The binder covered a patch of strands and loops on a DUF3788 domain-containing protein from Bacillota. The strands presented a tryptophan and other hydrophobic side chains among charged ones, a neighbouring loop carried two tyrosines, and a helix supplied a lysine.

Target sequence: MFDRMLDKNSIPTIEEMNTYCGVNGNLFKEINHYLVEQLGTQTEIRFPYGNTYGWSITHREQQKLICDIFAEAGALTIMLRLSNKQFEAVYGEMHRYAQEHIDHKYICGDGGWIHYRVLSQEHVEDIKRLLKVKVCGVK

Starting design, a 76-residue minibinder: QRSPAERAAFLKDVFEKMPPEVREAVLRVVNAVRAGDDKADDALQAATQAISKHRVPISPATLFALLDYLLKNYPQ

The two are predicted to dock like this:
Amino acid sequence: MFDRMLDKNSIPTIEEMNTYCGVNGNLFKEINHYLVEQLGTQTEIRFPYGNTYGWSITHREQQKLICDIFAEAGALTIMLRLSNKQFEAVYGEMHRYAQEHIDHKYICGDGGWIHYRVLSQEHVEDIKRLLKVKVCGVK
Amino acid sequence: QRSPAERAAFLKDVFEKMPPEVREAVLRVVNAVRAGDDKADDALQAATQAISKHRVPISPATLFALLDYLLKNYPQ
Repeated sequence: MFDRMLDKNSIPTIEEMNTYCGVNGNLFKEINHYLVEQLGTQTEIRFPYGNTYGWSITHREQQKLICDIFAEAGALTIMLRLSNKQFEAVYGEMHRYAQEHIDHKYICGDGGWIHYRVLSQEHVEDIKRLLKVKVCGVK
Repeated sequence: QRSPAERAAFLKDVFEKMPPEVREAVLRVVNAVRAGDDKADDALQAATQAISKHRVPISPATLFALLDYLLKNYPQ
């Protein structure tokens, strides 16, 4: 379930990735649009972690990698690293689903990685807060 | 359930058995994290590619645990 696009020899288009997300293709489109239009990222379709993770849309702001978004059958997963300060800045404003992902982050130094699956508009609202703090910093 | 000492010994053993190229790539992730470097994500991707190239049998969960272990225990 939530199968990834794992054929390295078959490079998808953004439209194919959107279609692959199925019922949540509108959420895939909304998050990618938010990143590009509101946060100023540039995109590239990549295979960054091999067959474990599959094809992603990589978002960079200037030279900084912001996140990778993996299309999944019926969903999408966003992989990103934040510092502890960045996670803490938004934690109290988020729904429990996002808080649980932060609680179970892969800790590494003064921060960590999360693998955040998006299945609803509530999930979109919360990941936008995390993406914004990564691009714009803590104020 | 493993004790903290048993887990540390396991992770040390996993690291020491890696091919030199993979060890170097993993340490570049550690160094990027120590520096507060925006390049930690890029380093992780490079380490993952090296792991794949050398067919090192490591799960993502174990890789992240190893990185945290090395950050805390491996000299700079």

All structures and binding outcomes here were computed, and none was checked by experiment.

At the start, binder helix 3 reached from target Leu65 and Trp113 to the loop around Tyr49. Helix 4 lay against the target's stretch from Tyr106 to Gly109, and helix 2 met target Arg81 and Cys108. Each mutant was compared with the baseline, the best design up to that point.

The I51V/S52D mutant increased predicted affinity. Both positions lay in binder helix 3. Position 51 had no lasting contact with the target as either isoleucine or valine, while Asp52 grazed target Gly50 and Asn51, which the serine had not steadily reached. Such light contact did little to explain the gain, and neither change was tested alone. Both entered the baseline.

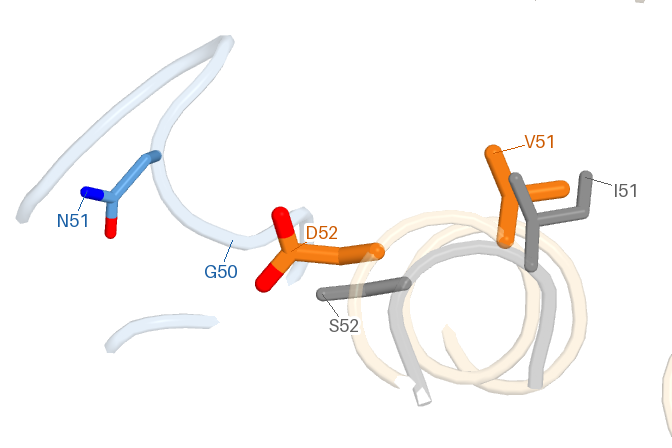
I51V/S52D near target Gly50 and Asn51, with old side chains in gray, new ones in orange and target residues in blue. Dashes in these pictures mark polar contacts in a single prediction; the discussion ignores those that don't recur across predictions.

With V29L, predicted affinity decreased sharply. This helix 2 position only brushed target Trp113 before and after, and binder Leu67 gained packing against target Cys108. The contacts did not account for the drop, though the longer leucine may have disturbed the fit between the binder's helices. Val29 stayed.

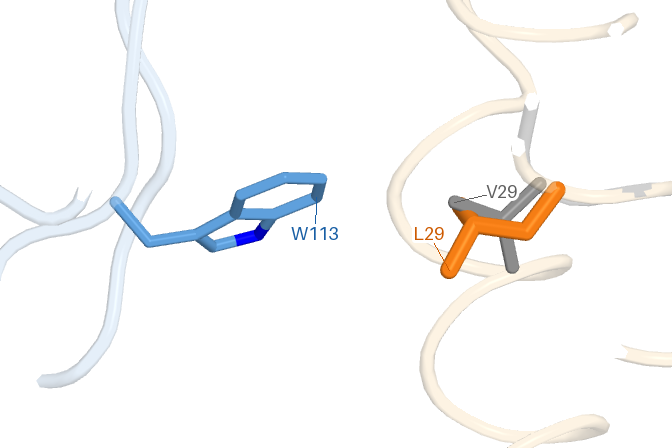
V29L beside target Trp113.

V33E brought a large decrease in predicted affinity. In helix 2, the valine had rested against target Arg81 and Cys108. Glutamate kept the cysteine contact and formed a salt bridge with the arginine. That pairing probably failed to repay the cost of stripping water from a carboxylate where a small hydrophobic group had fitted, and the change was dropped.

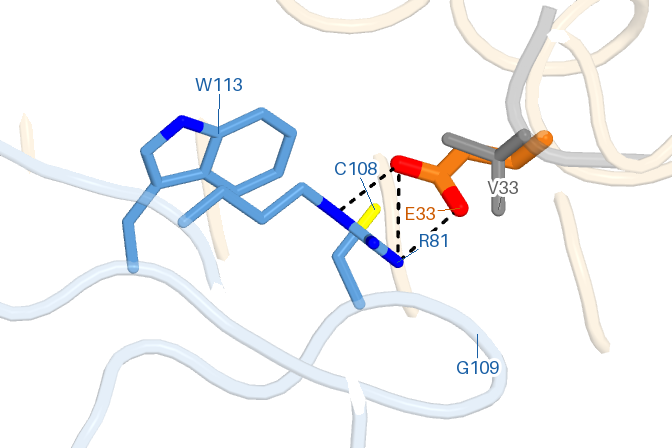
V33E with target Arg81, Cys108, Gly109 and Trp113.

Predicted affinity decreased with A61F, in helix 4. Alanine had scarcely reached target Tyr106, whereas phenylalanine packed against it. The added contact was evidently not enough, perhaps because a large, rigid ring was awkward to accommodate there. The baseline kept its alanine.

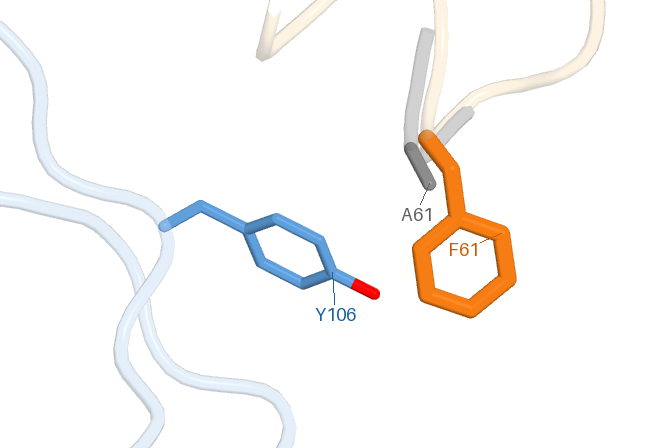
A61F next to target Tyr106.

The Q45M mutant showed a steep decrease in predicted affinity. From helix 3, glutamine had hydrogen-bonded to target Arg46, Tyr49 and Asp68 while lying against Pro48 and Tyr49. Methionine preserved the packing but none of those bonds, and binder Gln49 also lost its hydrogen bond to the backbone of target Phe47. The cost could have come from this wider loosening along the loop or from a poor fit of the long, flexible methionine itself. Gln45 was retained.

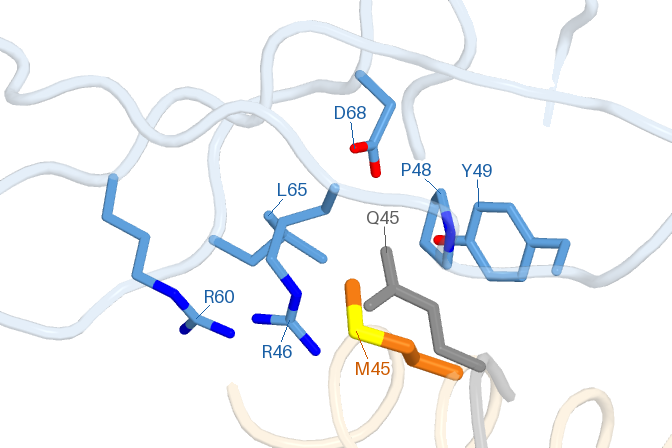
Q45M among target Arg46, Pro48, Tyr49 and Asp68.

L71V increased predicted affinity. Leucine in helix 4 had pressed against target Cys108 and Gly109, which the shorter valine only skimmed. Elsewhere, binder Phe64 gained packing with target His115, and binder Asp68 hydrogen-bonded to the backbone of target Gly109. Binder Asp38 lost its salt bridge to target Lys64, and binder Pro60 eased off target Tyr53. A smaller side chain may have let helix 4 settle more favorably. Val71 was carried forward.

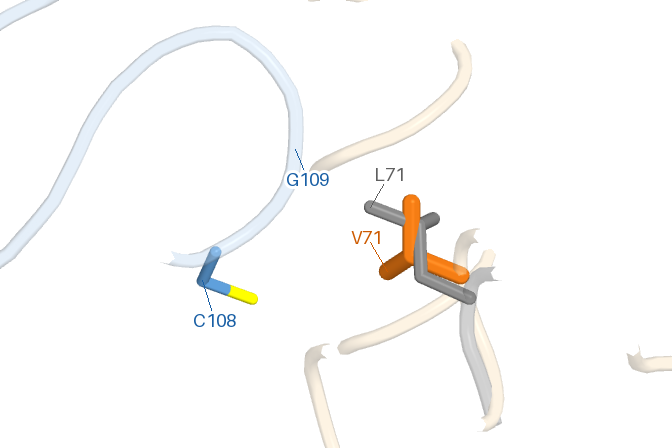
L71V beside target Cys108 and Gly109.

P60A left predicted affinity essentially unchanged. In this baseline, the helix 4 proline made only glancing contact with target Thr52 and Tyr53, and alanine still brushed Tyr53, so there seemed little to lose. Binder Phe64 also gave up its contact with target His115 at no evident cost. Proline was kept.

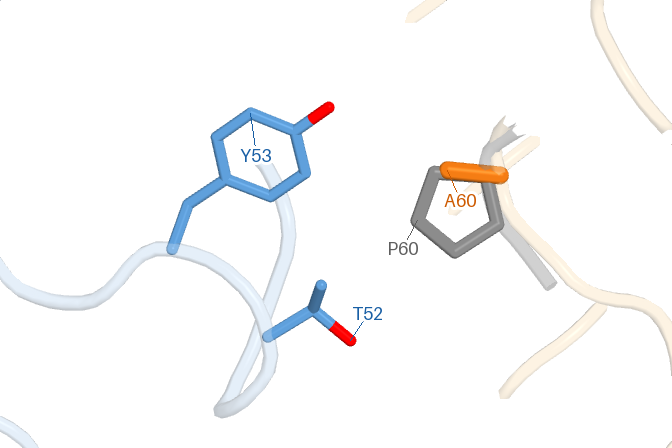
P60A near target Thr52 and Tyr53.

For L67F, predicted affinity decreased. Both side chains at this helix 4 position just reached target Cys108, so the ring added no packing, and binder Phe64 came away from target His115. Since P60A had tolerated that same loss, crowding by the phenylalanine was a more plausible cause. The change was set aside.

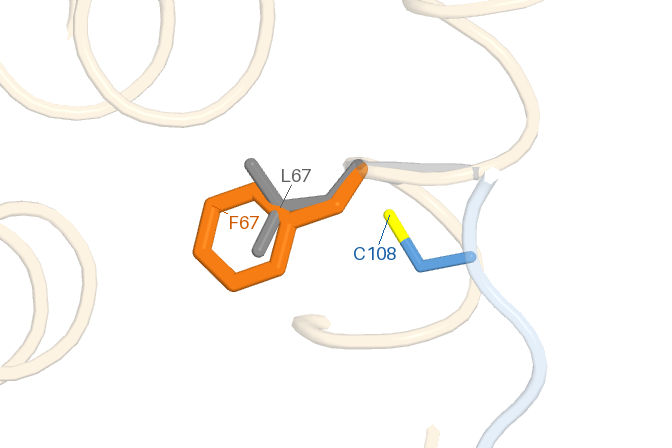
L67F next to target Cys108.

A61I made no appreciable difference to predicted affinity. Like phenylalanine before it, isoleucine turned alanine's faint contact with target Tyr106 into real packing. The position appeared to accept a branched aliphatic group more readily than an aromatic ring, without benefiting from it. Binder Ala61 remained.

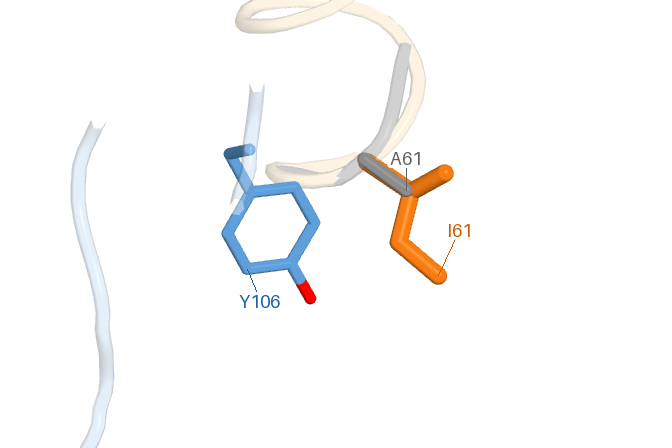
A61I beside target Tyr106.

Predicted affinity decreased greatly with D41L. The helix 3 aspartate had lain against target Leu65, accepted a hydrogen bond from Trp113 and formed a salt bridge with Lys134. Leucine packed against Leu65 and Trp113 but could make neither polar interaction, a likely reason for the drop. Binder Asp68 also lost its bond to target Gly109. Renewed contacts from binder Asp38 and Pro60, and a new one between binder Phe64 and target Met79, did not compensate. Asp41 stayed.

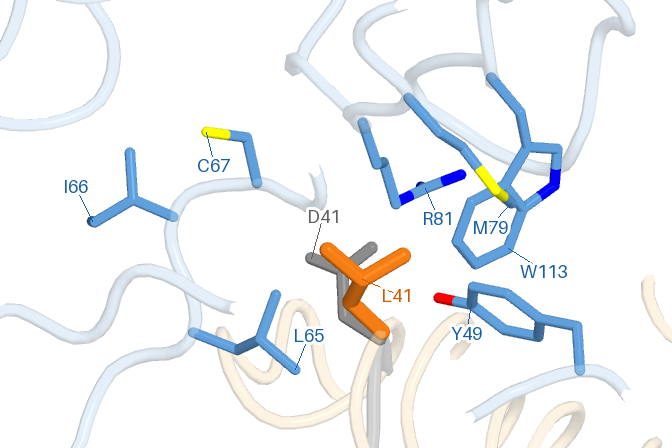
D41L among target Leu65, Met79, Arg81 and Trp113.

T48F produced an increase in predicted affinity. Threonine in helix 3 had met only target Tyr49, whereas phenylalanine spanned Tyr49 and Tyr53. Binder Pro60 also settled back against Tyr53, although binder Asp68 lost its hydrogen bond to target Gly109. The loop's tyrosines probably offered a broad surface that a ring covered better than a small polar side chain could. Phe48 joined the baseline.

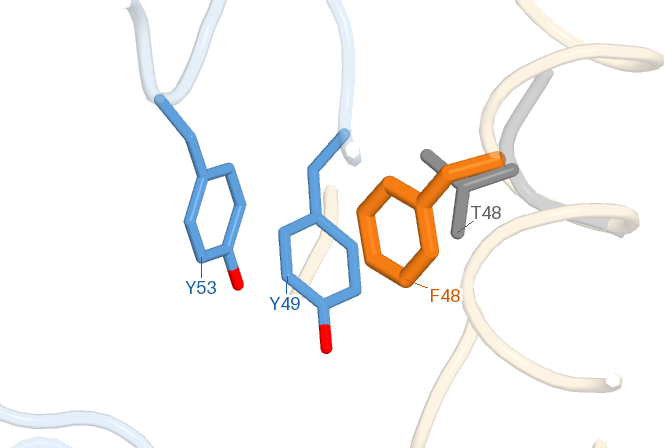
T48F with target Tyr49 and Tyr53.

Predicted affinity held steady with D68N. The binder's helix 4 aspartate had rested on target Ile107 and Cys108, and the similarly sized, neutral asparagine kept only the Ile107 contact. A negative charge therefore seemed unnecessary here. With nothing gained, the aspartate was left in place.

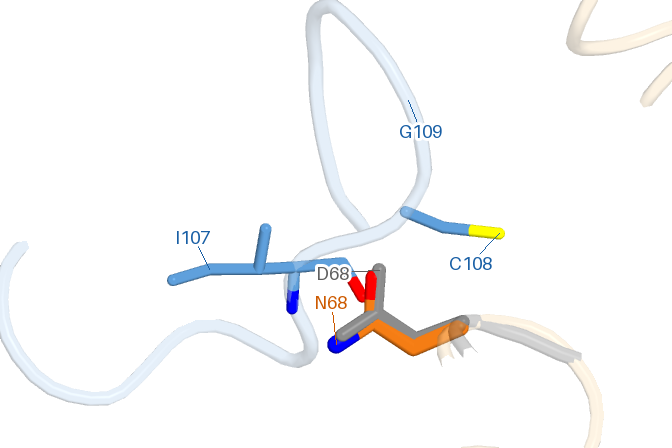
D68N near target Ile107, Cys108 and Gly109.

The D41Y/Q49L mutant, with both changes in helix 3, decreased predicted affinity. Tyr41 gave up the aspartate's bonds to target Trp113 and Lys134. Instead it packed against target Leu65, Cys67, Met79 and Leu80, and hydrogen-bonded to the target's Asp68 side chain and the Asp68 and Met79 backbone. Binder Leu49 merely grazed target Pro48, where glutamine had bonded to the backbone of Phe47 and Pro48. Binder Val33 also left target Arg81, while target Tyr49 lost its packing with binder Leu44 and its hydrogen bond with binder Gln45. The bulky tyrosine may have displaced its neighbours, but the effects of the two changes could not be separated. Neither was kept.

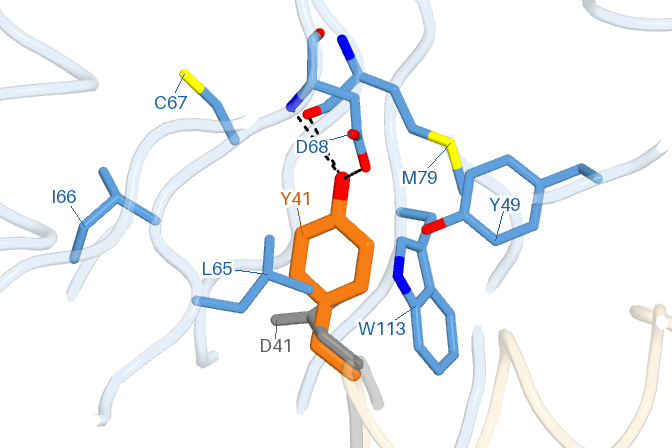
D41Y among target Leu65, Cys67, Asp68, Met79 and Trp113.

After P60T, predicted affinity was about the same. Proline now packed against target Thr52 and Tyr53, and threonine retained only Tyr53, while binder Asp68 recovered its bond to the backbone of target Gly109. Together with the alanine mutant, this suggested a position tolerant of several small side chains. The baseline did not change.

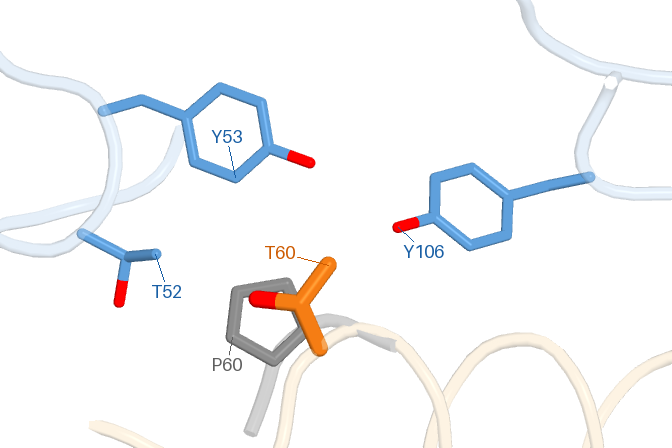
P60T with target Thr52, Tyr53 and Tyr106.

A large decrease in predicted affinity followed L44E/A61V. Leucine in helix 3 had sat against target Tyr49 and Trp113. Glutamate lost the tyrosine, stayed against Trp113 with an added hydrogen bond, and formed a salt bridge with target Arg81. Nearby contacts shifted: binder Asp41 traded its Trp113 hydrogen bond for packing, and binder Val33 came off Arg81. In helix 4, Val61 packed against target Tyr106. Because isoleucine had been tolerated there, a charge among the aromatic rings at position 44 was the likelier cause, though it was not tested alone. Both changes were discarded.

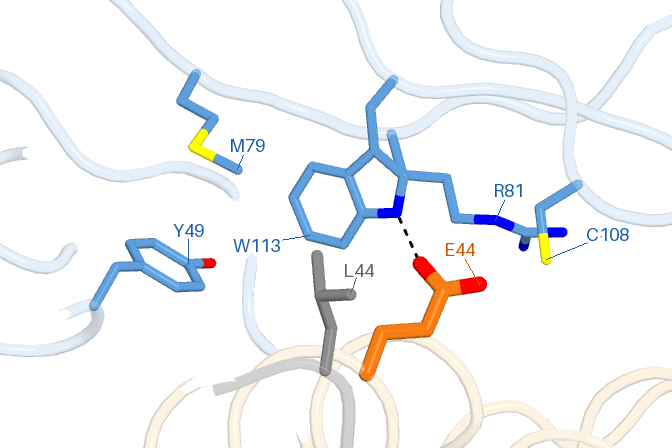
L44E among target Tyr49, Met79, Arg81, Cys108 and Trp113.

Q45I had little effect on predicted affinity. Like methionine, isoleucine kept the packing against target Pro48 and Tyr49 and lost glutamine's hydrogen bonds, so those bonds did not appear essential. This time binder Gln49 kept its hold on the loop backbone, and binder Asp68 regained its bond to target Gly109. Either side-chain shape or the newer baseline, with Phe48 and Val71, could have explained the contrast with Q45M. Glutamine stayed.

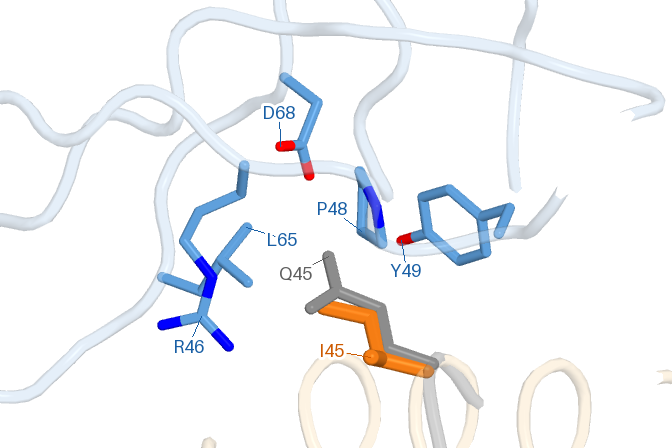
Q45I with target Arg46, Pro48, Tyr49, Leu65 and Asp68.

The best design of the series was T48F/I51V/S52D/L71V. Its interface was modelled with confidence, and its predicted affinity was far above that of the starting design.

Final sequence: QRSPAERAAFLKDVFEKMPPEVREAVLRVVNAVRAGDDKADDALQAAFQAVDKHRVPISPATLFALLDYLVKNYPQ

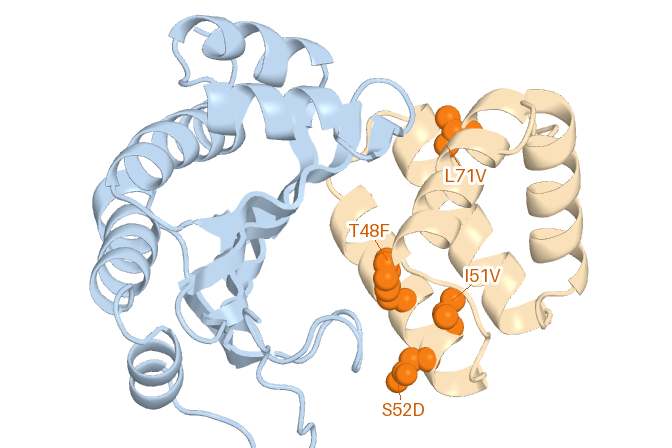
The final complex, with the target in pale blue, the binder in pale orange and the side chains that differ from the start as orange spheres.

Overall, the predictions favored an interface carried by binder helix 3, with an aromatic ring at position 48 across target Tyr49 and Tyr53, aspartate at 41 for target Trp113 and Lys134, and probably a hydrophobic residue at 44. Binder position 45 accepted glutamine or isoleucine, while methionine fared badly. Binder Asp42, paired with target Arg60, Gln49 on the loop backbone and Phe64 against target Tyr106, Trp113 and His115 also made contacts, but were never varied alone.

Around that core, the predictions preferred compact side chains: valine at binder positions 29, 33 and 71, along with the Val51/Asp52 pair. Positions 60 and 68 tolerated the modest changes tried. The choices to avoid were glutamate at 33 and probably 44, even with target Arg81 available for a salt bridge, leucine at 29 or 41, and phenylalanine at 61 or 67.